Q: The target is the bacillithiol system redox-active protein YtxJ, from a Candidatus Woesearchaeota archaeon: MYKKFNSISEISNNAIIFKHSNACPTSFRAKEEVDKIAKNNDVNIIIVQENRKLSNEIEEHYKIKHESPQIIIIKSGKVIGKLNHFDIKEEEINKILTKSD

The starting design, a 93-residue minibinder, is: SLEKMAENFADEVIKEISDIKITEKDIKEIKEYLKDVLKKMLKKYSGEDKDEIYKTLKKFFVKVFKDKYFKLGISPKEILKILKENQKDWFKQ

This is the structural model for those sequences.
């Protein structure tokens, strides 16, 4: 399920963050992949054009260079993986989510 | 060749939106735009699978034209104008 948020403090210690651009073909494709993940996972979505300030806060807090589209996966408060652009695929997200197995 | 790939891409998009009534003048303008965008995207993402870029763009443009025309009643000429304006931001991240 997608969840919009307004601050980093709303992000749990185990989380998926999706930076989306709603007028871009690469982000359109990425969202089709992330929709499959959102069926069974909570996904914290930000529309970059609607909230550039929050997008910058995510970059500063997690130390991940901003890209759009972008997936950031957090476990126990730490980034355990990221995917940019055409790397955003259901298979690749699931690999990161299950990587300790 | 890149030029042949771009021509085929534009033709395929026009074929898939053939249920939209588009003037011959507007078809020509839309095809030139589609060819230009494919070339730019292949250059921008030169490290990616070209077939993946091609399929992504085709699906995107077909959906944009169909949704805006059939759901919102926006003319093909105005849809092209919207696409050109939105494109300014695609490469900003």
């Amino acid at each position: 399920m997608y969840k919009k948020f307004n601050s980093i403090s709303e992000i749990s210690n185990n989380a998926i963050i999706f930076k989306h651009s709603n007028a871009c073909p690469t982000s359109f494709r990425a969202k089709e992949e992330v929709d499959k993940i959102a069926k069974n996972n909570d996904v914290n979505i930000i529309i970059v054009q609607e909230n550039r300030k929050l997008s910058n806060e995510i970059e500063e807090h997690y130390k991940i260079k901003h890209e759009s589209p972008q997936i950031i996966i957090i476990k126990s408060g730490k980034v355990i993986g990221k995917l940019n652009h055409f790397d955003i695929k259901e298979e690749e997200i699931n690999k990161i989510l299950t990587k300790s197995d | 060749s890149l030029e042949k790939m771009a021509e085929n891409f534009a033709d395929e998009v026009i074929k898939e939106i053939s249920d939209i009534k588009i003037t011959e003048k507007d078809i020509k303008e839309i095809k030139e735009y589609l060819k230009d965008v494919l070339k730019k995207m292949l250059k921008k993402y030169s490290g990616e699978d070209k077939d993946e870029i091609y399929k992504t763009l085709k699906k995107f443009f077909v959906k944009v034209f169909k949704d805006k025309y059939f759901k919102l009643g926006i003319s093909p000429k105005e849809i092209l104008k919207i696409l050109k304006e939105n494109q300014k931001d695609w490469f900003k991240q």

Where do they meet?

A: The site includes target Ala23 and Cys24 in a loop, Pro25, Thr26, Phe28, Arg29 and Glu32 on the adjoining helix, and His85, Phe86 and Lys89 in another loop. The binder meets it with helix 3, the preceding loop and part of helix 4. All structures and binding effects here are predicted, and none is measured. Each design changes the reference, meaning the best binder so far.

Q: Binder Tyr45 touches target Thr26 and Phe86, Glu48 touches target Phe86, and Phe60 covers target Cys24, Pro25 and Phe28. What is the expected effect of Y45A/E48F/F60V?

A: It is expected to diminish binding greatly. No reliable bound arrangement emerges. Removing two aromatic rings probably costs packing, though the three changes cannot be judged separately.

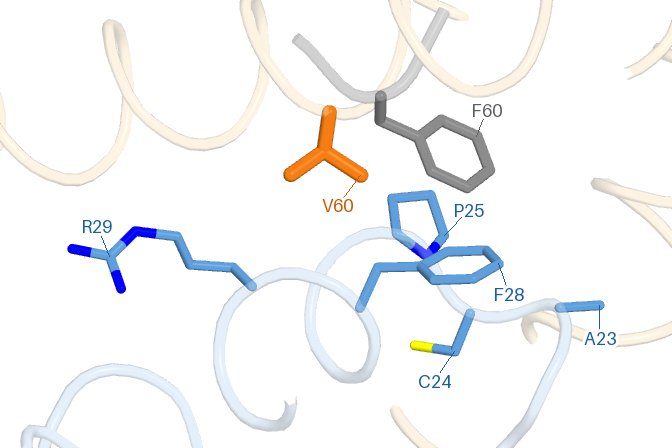
F60V near target Cys24, Pro25 and Phe28, with the old side chain gray, the new one orange and target residues blue. These views use one predicted model apiece and draw its polar contacts as dashes; the text counts only contacts that most of the models share.

Q: Binder Lys63, like Phe60, rests against target Phe28, while Gln93 grazes target Ser21, His66 and Ser68. Is complex formation favoured or disfavoured by F60M/K63R/Q93L?

A: Strongly disfavoured, in the prediction. The binder cannot be placed with confidence. Flexible methionine may be a poor substitute for a flat ring, but the other changes could contribute.

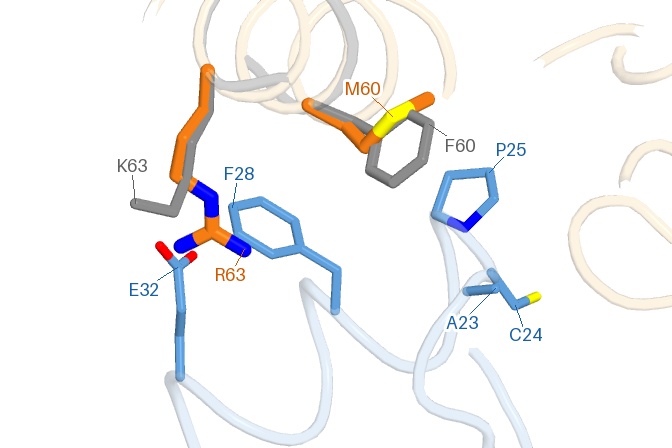
F60M/K63R, laid onto the reference's pose, near target Pro25, Phe28 and Glu32.

Q: Binder Glu52 forms a salt bridge with target Arg29 and, like Glu48, touches target Phe86. True or false: E48S/E52F/F60W would cost some binding.

A: True, much of the predicted binding is lost. The docking becomes uncertain. Phenylalanine cannot keep the salt bridge, and tryptophan may be too bulky at position 60.

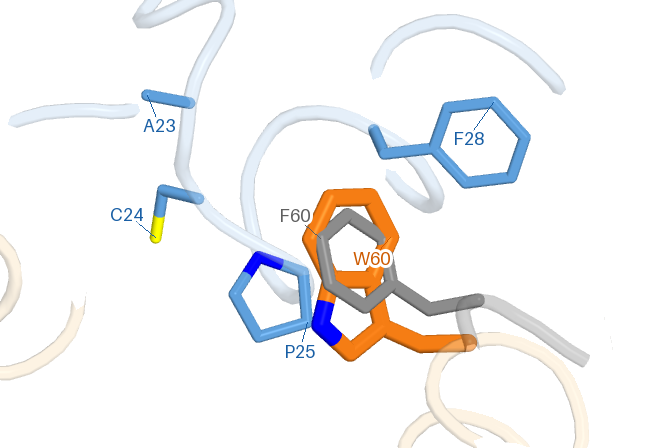
F60W beside target Ala23, Cys24, Pro25 and Phe28.

Q: Binder Lys59 lies against target Phe28 and pairs with target Glu32. Does changing it along with Glu48 and Phe60, in E48R/K59Y/F60L, impair binding?

A: Yes, predicted binding is severely impaired. There is no dependable complex to inspect, but losing both a charge pair and the Phe60 ring is a plausible cause.

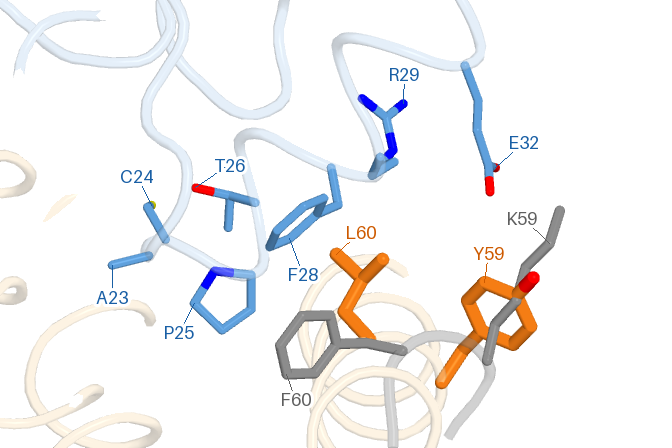
K59Y/F60L near target Pro25, Phe28 and Glu32.

Q: Binder Glu48, in the loop, touches target Phe86 and sits near target Asp87. What should E48V alone do?

A: It is expected to enhance binding, and this design becomes the reference. Binder Val48 keeps the Phe86 contact. It probably helps by removing repulsion from Asp87 while offering the ring a nonpolar neighbour.

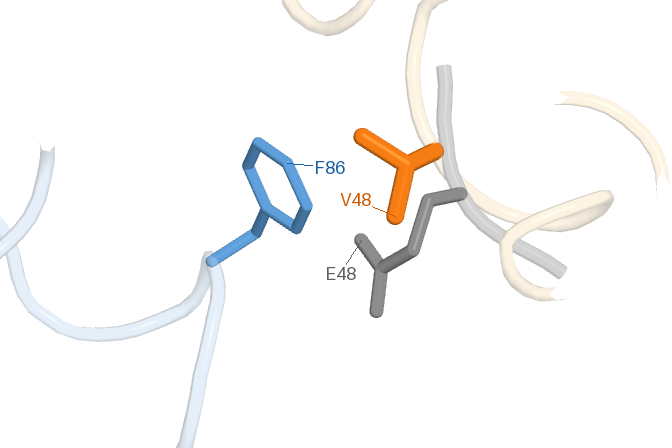
E48V beside target Phe86.

Q: Binder Glu52 now pairs with target Arg29 and Lys89, Lys59 still pairs with target Glu32, and Gln93 makes backbone-mediated hydrogen bonds with target His66 and Ser68. Does E52D/K59A/Q93F favour or disfavour the complex?

A: The modelled complex is disfavoured. Binder Asp52 keeps only the Lys89 bridge, Ala59 loses Glu32 and just brushes target Phe28, and Phe93 trades the hydrogen bonds for packing against target Val48 and Arg52. Binder Tyr45 also leaves target Thr26. The lost polar contacts probably outweigh the new packing.

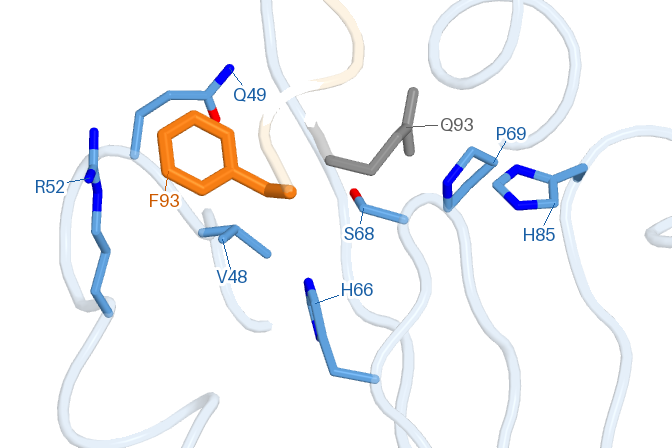
Q93F near target Val48, Arg52, His66 and Ser68.

Q: Binder Asn86 and Phe60 both touch target Ala23. True or false: E52K/F60W/N86K, which also replaces the salt-bridging Glu52, would cost binding.

A: True, the computed loss is large, and no convincing pose remains. Lysine at 52 would face the positive target Arg29 and Lys89, so repulsion is a likely contributor, perhaps with crowding from tryptophan.

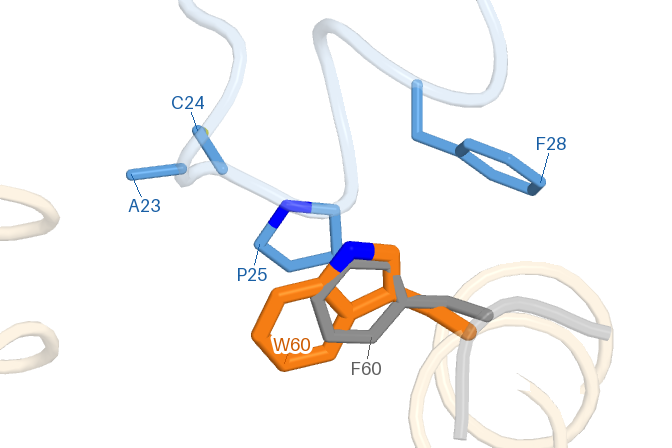
F60W near target Ala23, Cys24, Pro25 and Phe28.

Q: Binder Thr56, on helix 3, sits against target Arg29 and Phe86. Does T56I impair binding?

A: Yes, modelled binding is impaired. Ile56 keeps both neighbours, but binder Glu52 loses its Arg29 bridge and its Phe86 contact. The larger, nonpolar side chain seems to disturb the residue one helical turn away.

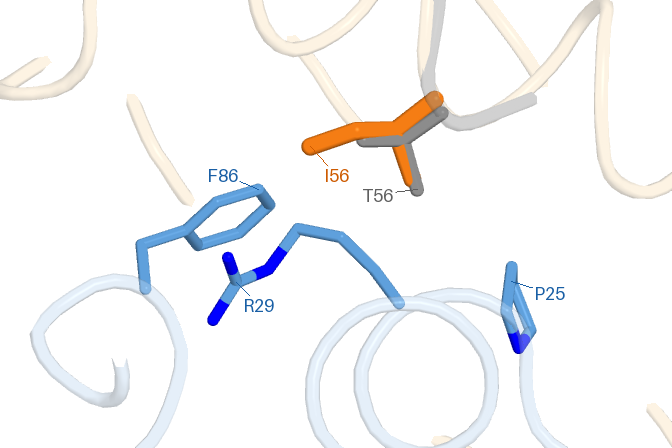
T56I among target Pro25, Arg29 and Phe86.

Q: Binder Tyr33 and Lys39, on helix 2, have no lasting target contact, while Asn86, on helix 4, touches target Ala23. What is expected of Y33F/K39E/N86A?

A: It is expected to enhance binding, and all three changes join E48V in the reference. Binder Ala86 only grazes Ala23, and Phe33 and Glu39 stay off the interface. Elsewhere, binder Met41 reaches target Thr26, and Tyr45 gains packing and a hydrogen bond with target His85. The binder may settle differently, though no single change can be credited.

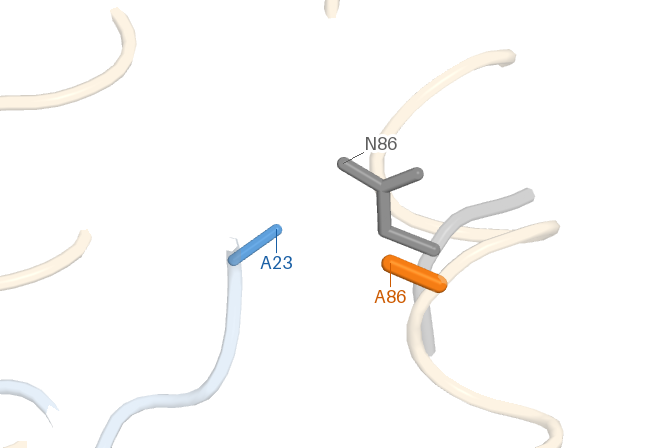
N86A beside target Ala23.

Q: Binder Ile22 and Ser46, in loops, and Glu24, on helix 2, make no regular contact with the target. Is complex formation favoured or disfavoured by I22L/E24K/S46P?

A: Neither; predicted formation is about the same. The replacements do not engage the target either, and they are not carried forward.

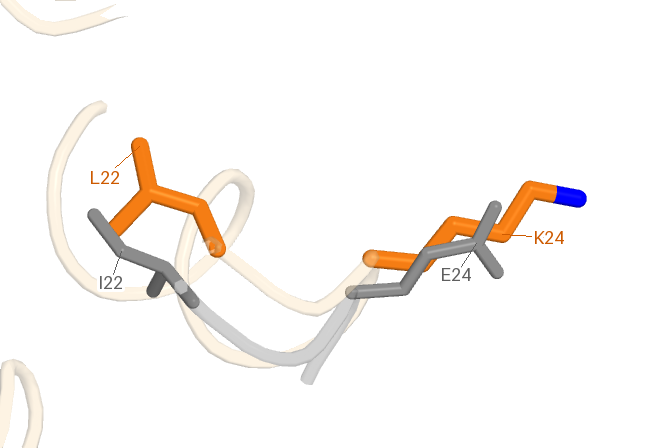
I22L/E24K, with no target residue close enough to draw.

Q: Binder Tyr45 touches target Thr26, His85 and Phe86, and Asp89 skims target Arg52. Binder Trp90 covers target Ala23, Cys24 and Pro25 and hydrogen-bonds to the Ala23 backbone. True or false: Y45L/D89Y/W90V would cost binding.

A: True, predicted binding falls sharply, leaving no well-defined complex. Leucine and valine lack the broad rings and hydrogen-bonding groups they replace, which probably loosens both ends of the interface.

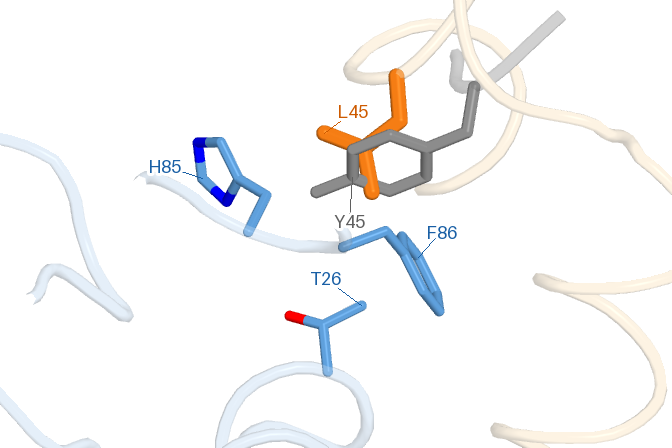
Y45L near target Thr26, His85 and Phe86.

Q: Binder Glu52 bridges to target Arg29 and Lys89, while Phe60 and Lys63 share target Phe28. Does E52I/F60Y/K63R impair binding?

A: Yes, computed binding is impaired. Binder Tyr60 keeps most of the ring's packing and adds a hydrogen bond to the target Ala23 backbone, and Arg63 still touches Phe28. Ile52 retains target Phe86 but has no salt bridges, the likeliest cost. Binder Met41 also loses target Thr26, and Tyr45 its hydrogen bond to target His85.

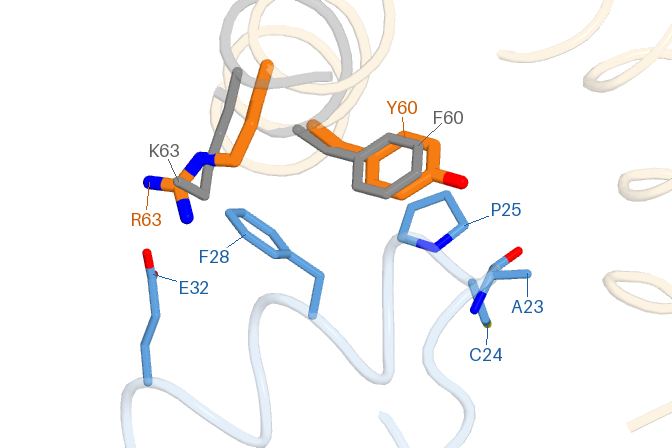
F60Y/K63R near target Ala23, Pro25, Phe28 and Glu32.

Q: Binder Lys55 has no stable target partner, Thr56 meets target Arg29 and Phe86, and Trp90 holds the target's Ala23 loop. What is the expected effect of K55E/T56I/W90F?

A: It is expected to diminish binding greatly, with no trustworthy placement. T56I is already unfavourable alone, and phenylalanine cannot donate tryptophan's hydrogen bond, which may add to the loss.

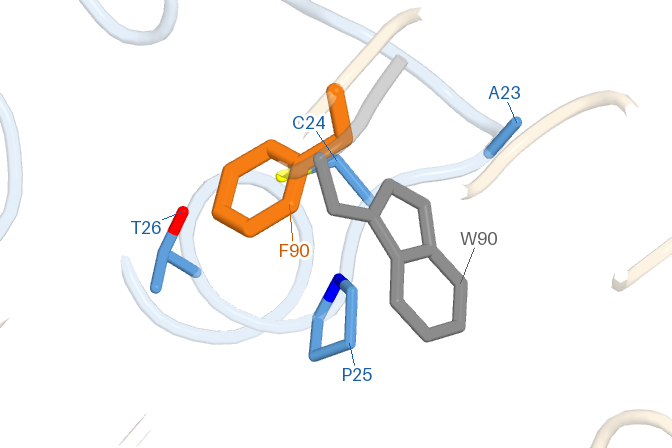
W90F near target Ala23, Cys24, Pro25 and Thr26.

Q: Binder Glu12, on helix 1, lies outside the interface. Does E12D favour or disfavour the complex?

A: Neither; the prediction is essentially unchanged, and the reference stays. Aspartate keeps the charge and likewise finds no target partner.

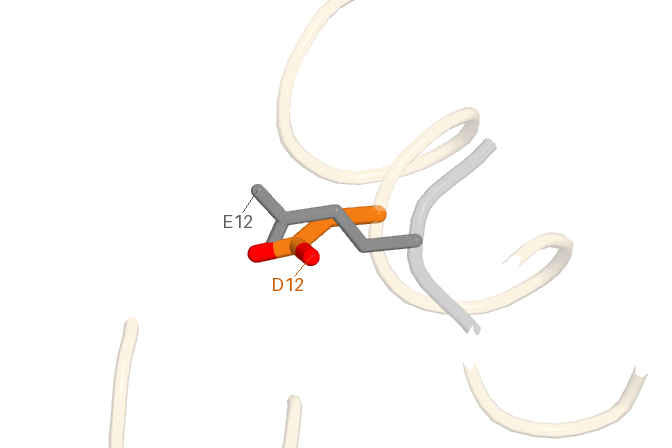
E12D, with no target residue near enough to show.

Q: Binder Ser46 in the loop, Asp51 on helix 3 and Lys77 on helix 4 all lack consistent target contacts. True or false: S46P/D51K/K77S would cost binding.

A: False; predicted binding is retained at about the same level, and the reference stands. Even a charge reversal is tolerated, presumably because these side chains remain outside the interface.

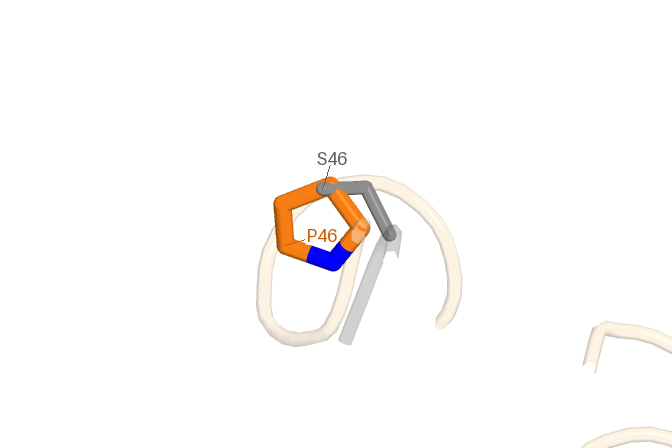
S46P, with no target residue within drawing range.

Q: Binder Tyr45 and Thr56 both touch target Phe86, and Lys59 pairs with target Glu32. Does Y45D/T56A/K59S impair binding?

A: Yes, it is predicted to impair binding severely. The binder has no clear position on the target. Smaller side chains probably give up too much packing, along with the salt bridge.

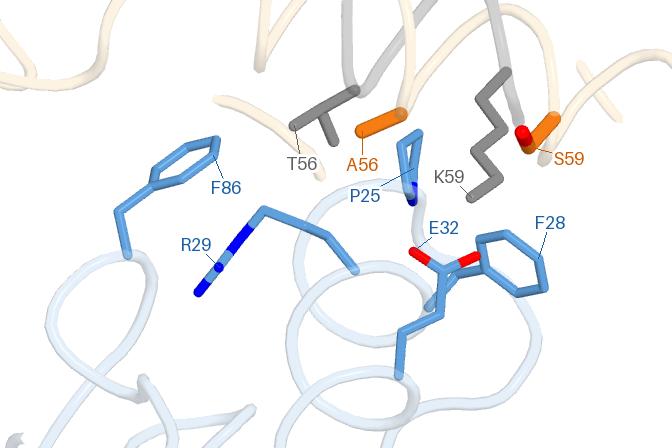
T56A/K59S near target Phe28, Arg29, Glu32 and Phe86.

Q: In the current reference, binder Thr56 still lies against target Arg29 and Phe86. What is expected of T56I here?

A: It is expected to diminish binding, this time greatly. Ile56 again keeps those contacts, but binder Glu52 loses its bridges to both target Arg29 and Lys89. This supports the inference that isoleucine disrupts the neighbouring charge pairs.

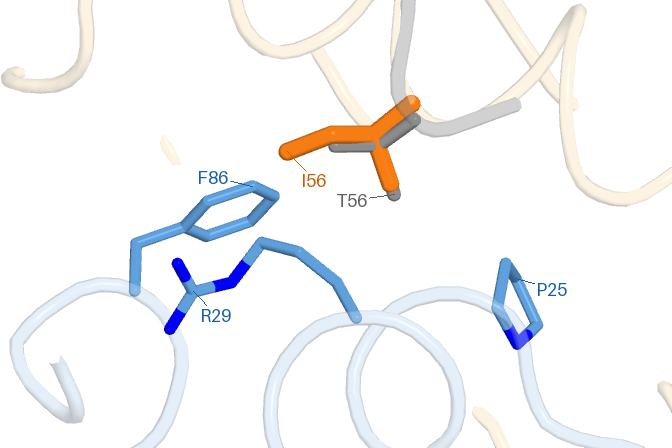
T56I beside target Pro25, Arg29 and Phe86.

Q: Binder Phe9 on helix 1, Lys21 in a loop and Gln87 on helix 4 have no persistent target contacts. Is complex formation favoured or disfavoured by F9L/K21P/Q87S?

A: Favoured, according to the prediction, so this becomes the reference. The new residues stay off the interface. Binder Met41 gains target Phe86 and Thr56 gains target Pro25, while Met41 and Tyr45 both leave target Thr26. An indirect adjustment of the fold is possible, but these contacts do not clearly explain the gain.

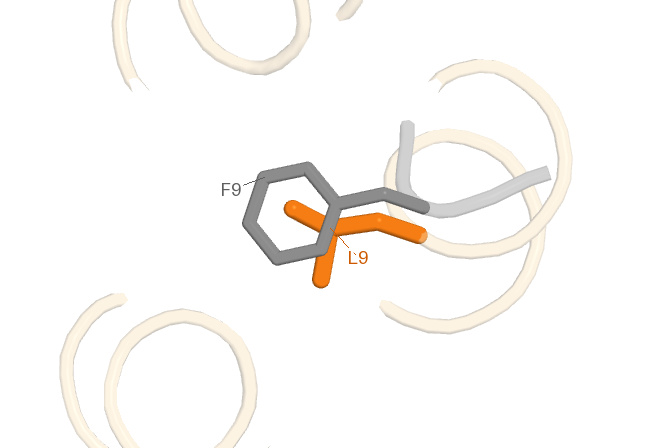
F9L, with no target residue close enough to appear.

Q: Which design is best overall?

A: That one, which carries F9L/K21P/Y33F/K39E/E48V/N86A/Q87S. It is predicted to bind far better than the start, with a confidently modelled interface. Its sequence is: SLEKMAENLADEVIKEISDIPITEKDIKEIKEFLKDVLEKMLKKYSGVDKDEIYKTLKKFFVKVFKDKYFKLGISPKEILKILKEASKDWFKQ

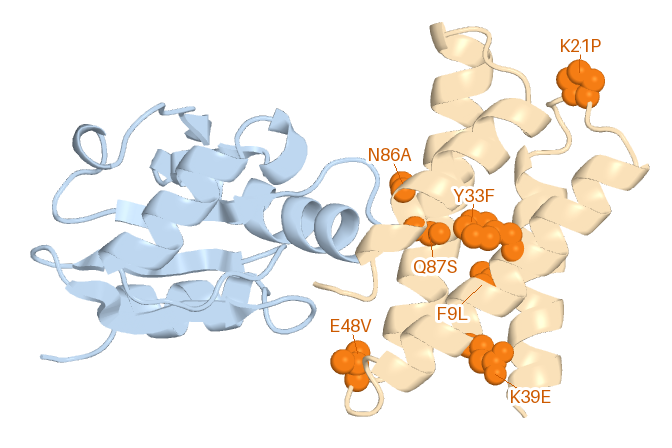
The whole final complex, with the target pale blue, the binder pale orange and side chains that differ from the start as orange spheres.

Q: What does this target want from a binder?

A: The predictions favour covering two nonpolar patches and pairing the charges beside them. Target Ala23, Cys24, Pro25 and Phe28 take aromatic packing from binder Phe60, supported by Leu57, Lys63 and Trp90, which also supplies a hydrogen bond to the target backbone. Target Phe86 is surrounded by binder Met41, Tyr45, Val48, Ile53 and Thr56, with a small nonpolar residue preferred over an acid at 48. For the charges, the predictions favour glutamate at binder position 52, reaching target Arg29 and Lys89, and lysine at 59, facing target Glu32.

They argue against isoleucine at binder position 56. Every design replacing binder Tyr45, Glu52, Lys59, Phe60 or Trp90 also fares worse, although those changes always come in combinations, so their individual costs are uncertain. Positions outside the interface are more tolerant, and changing them sometimes improves predicted binding.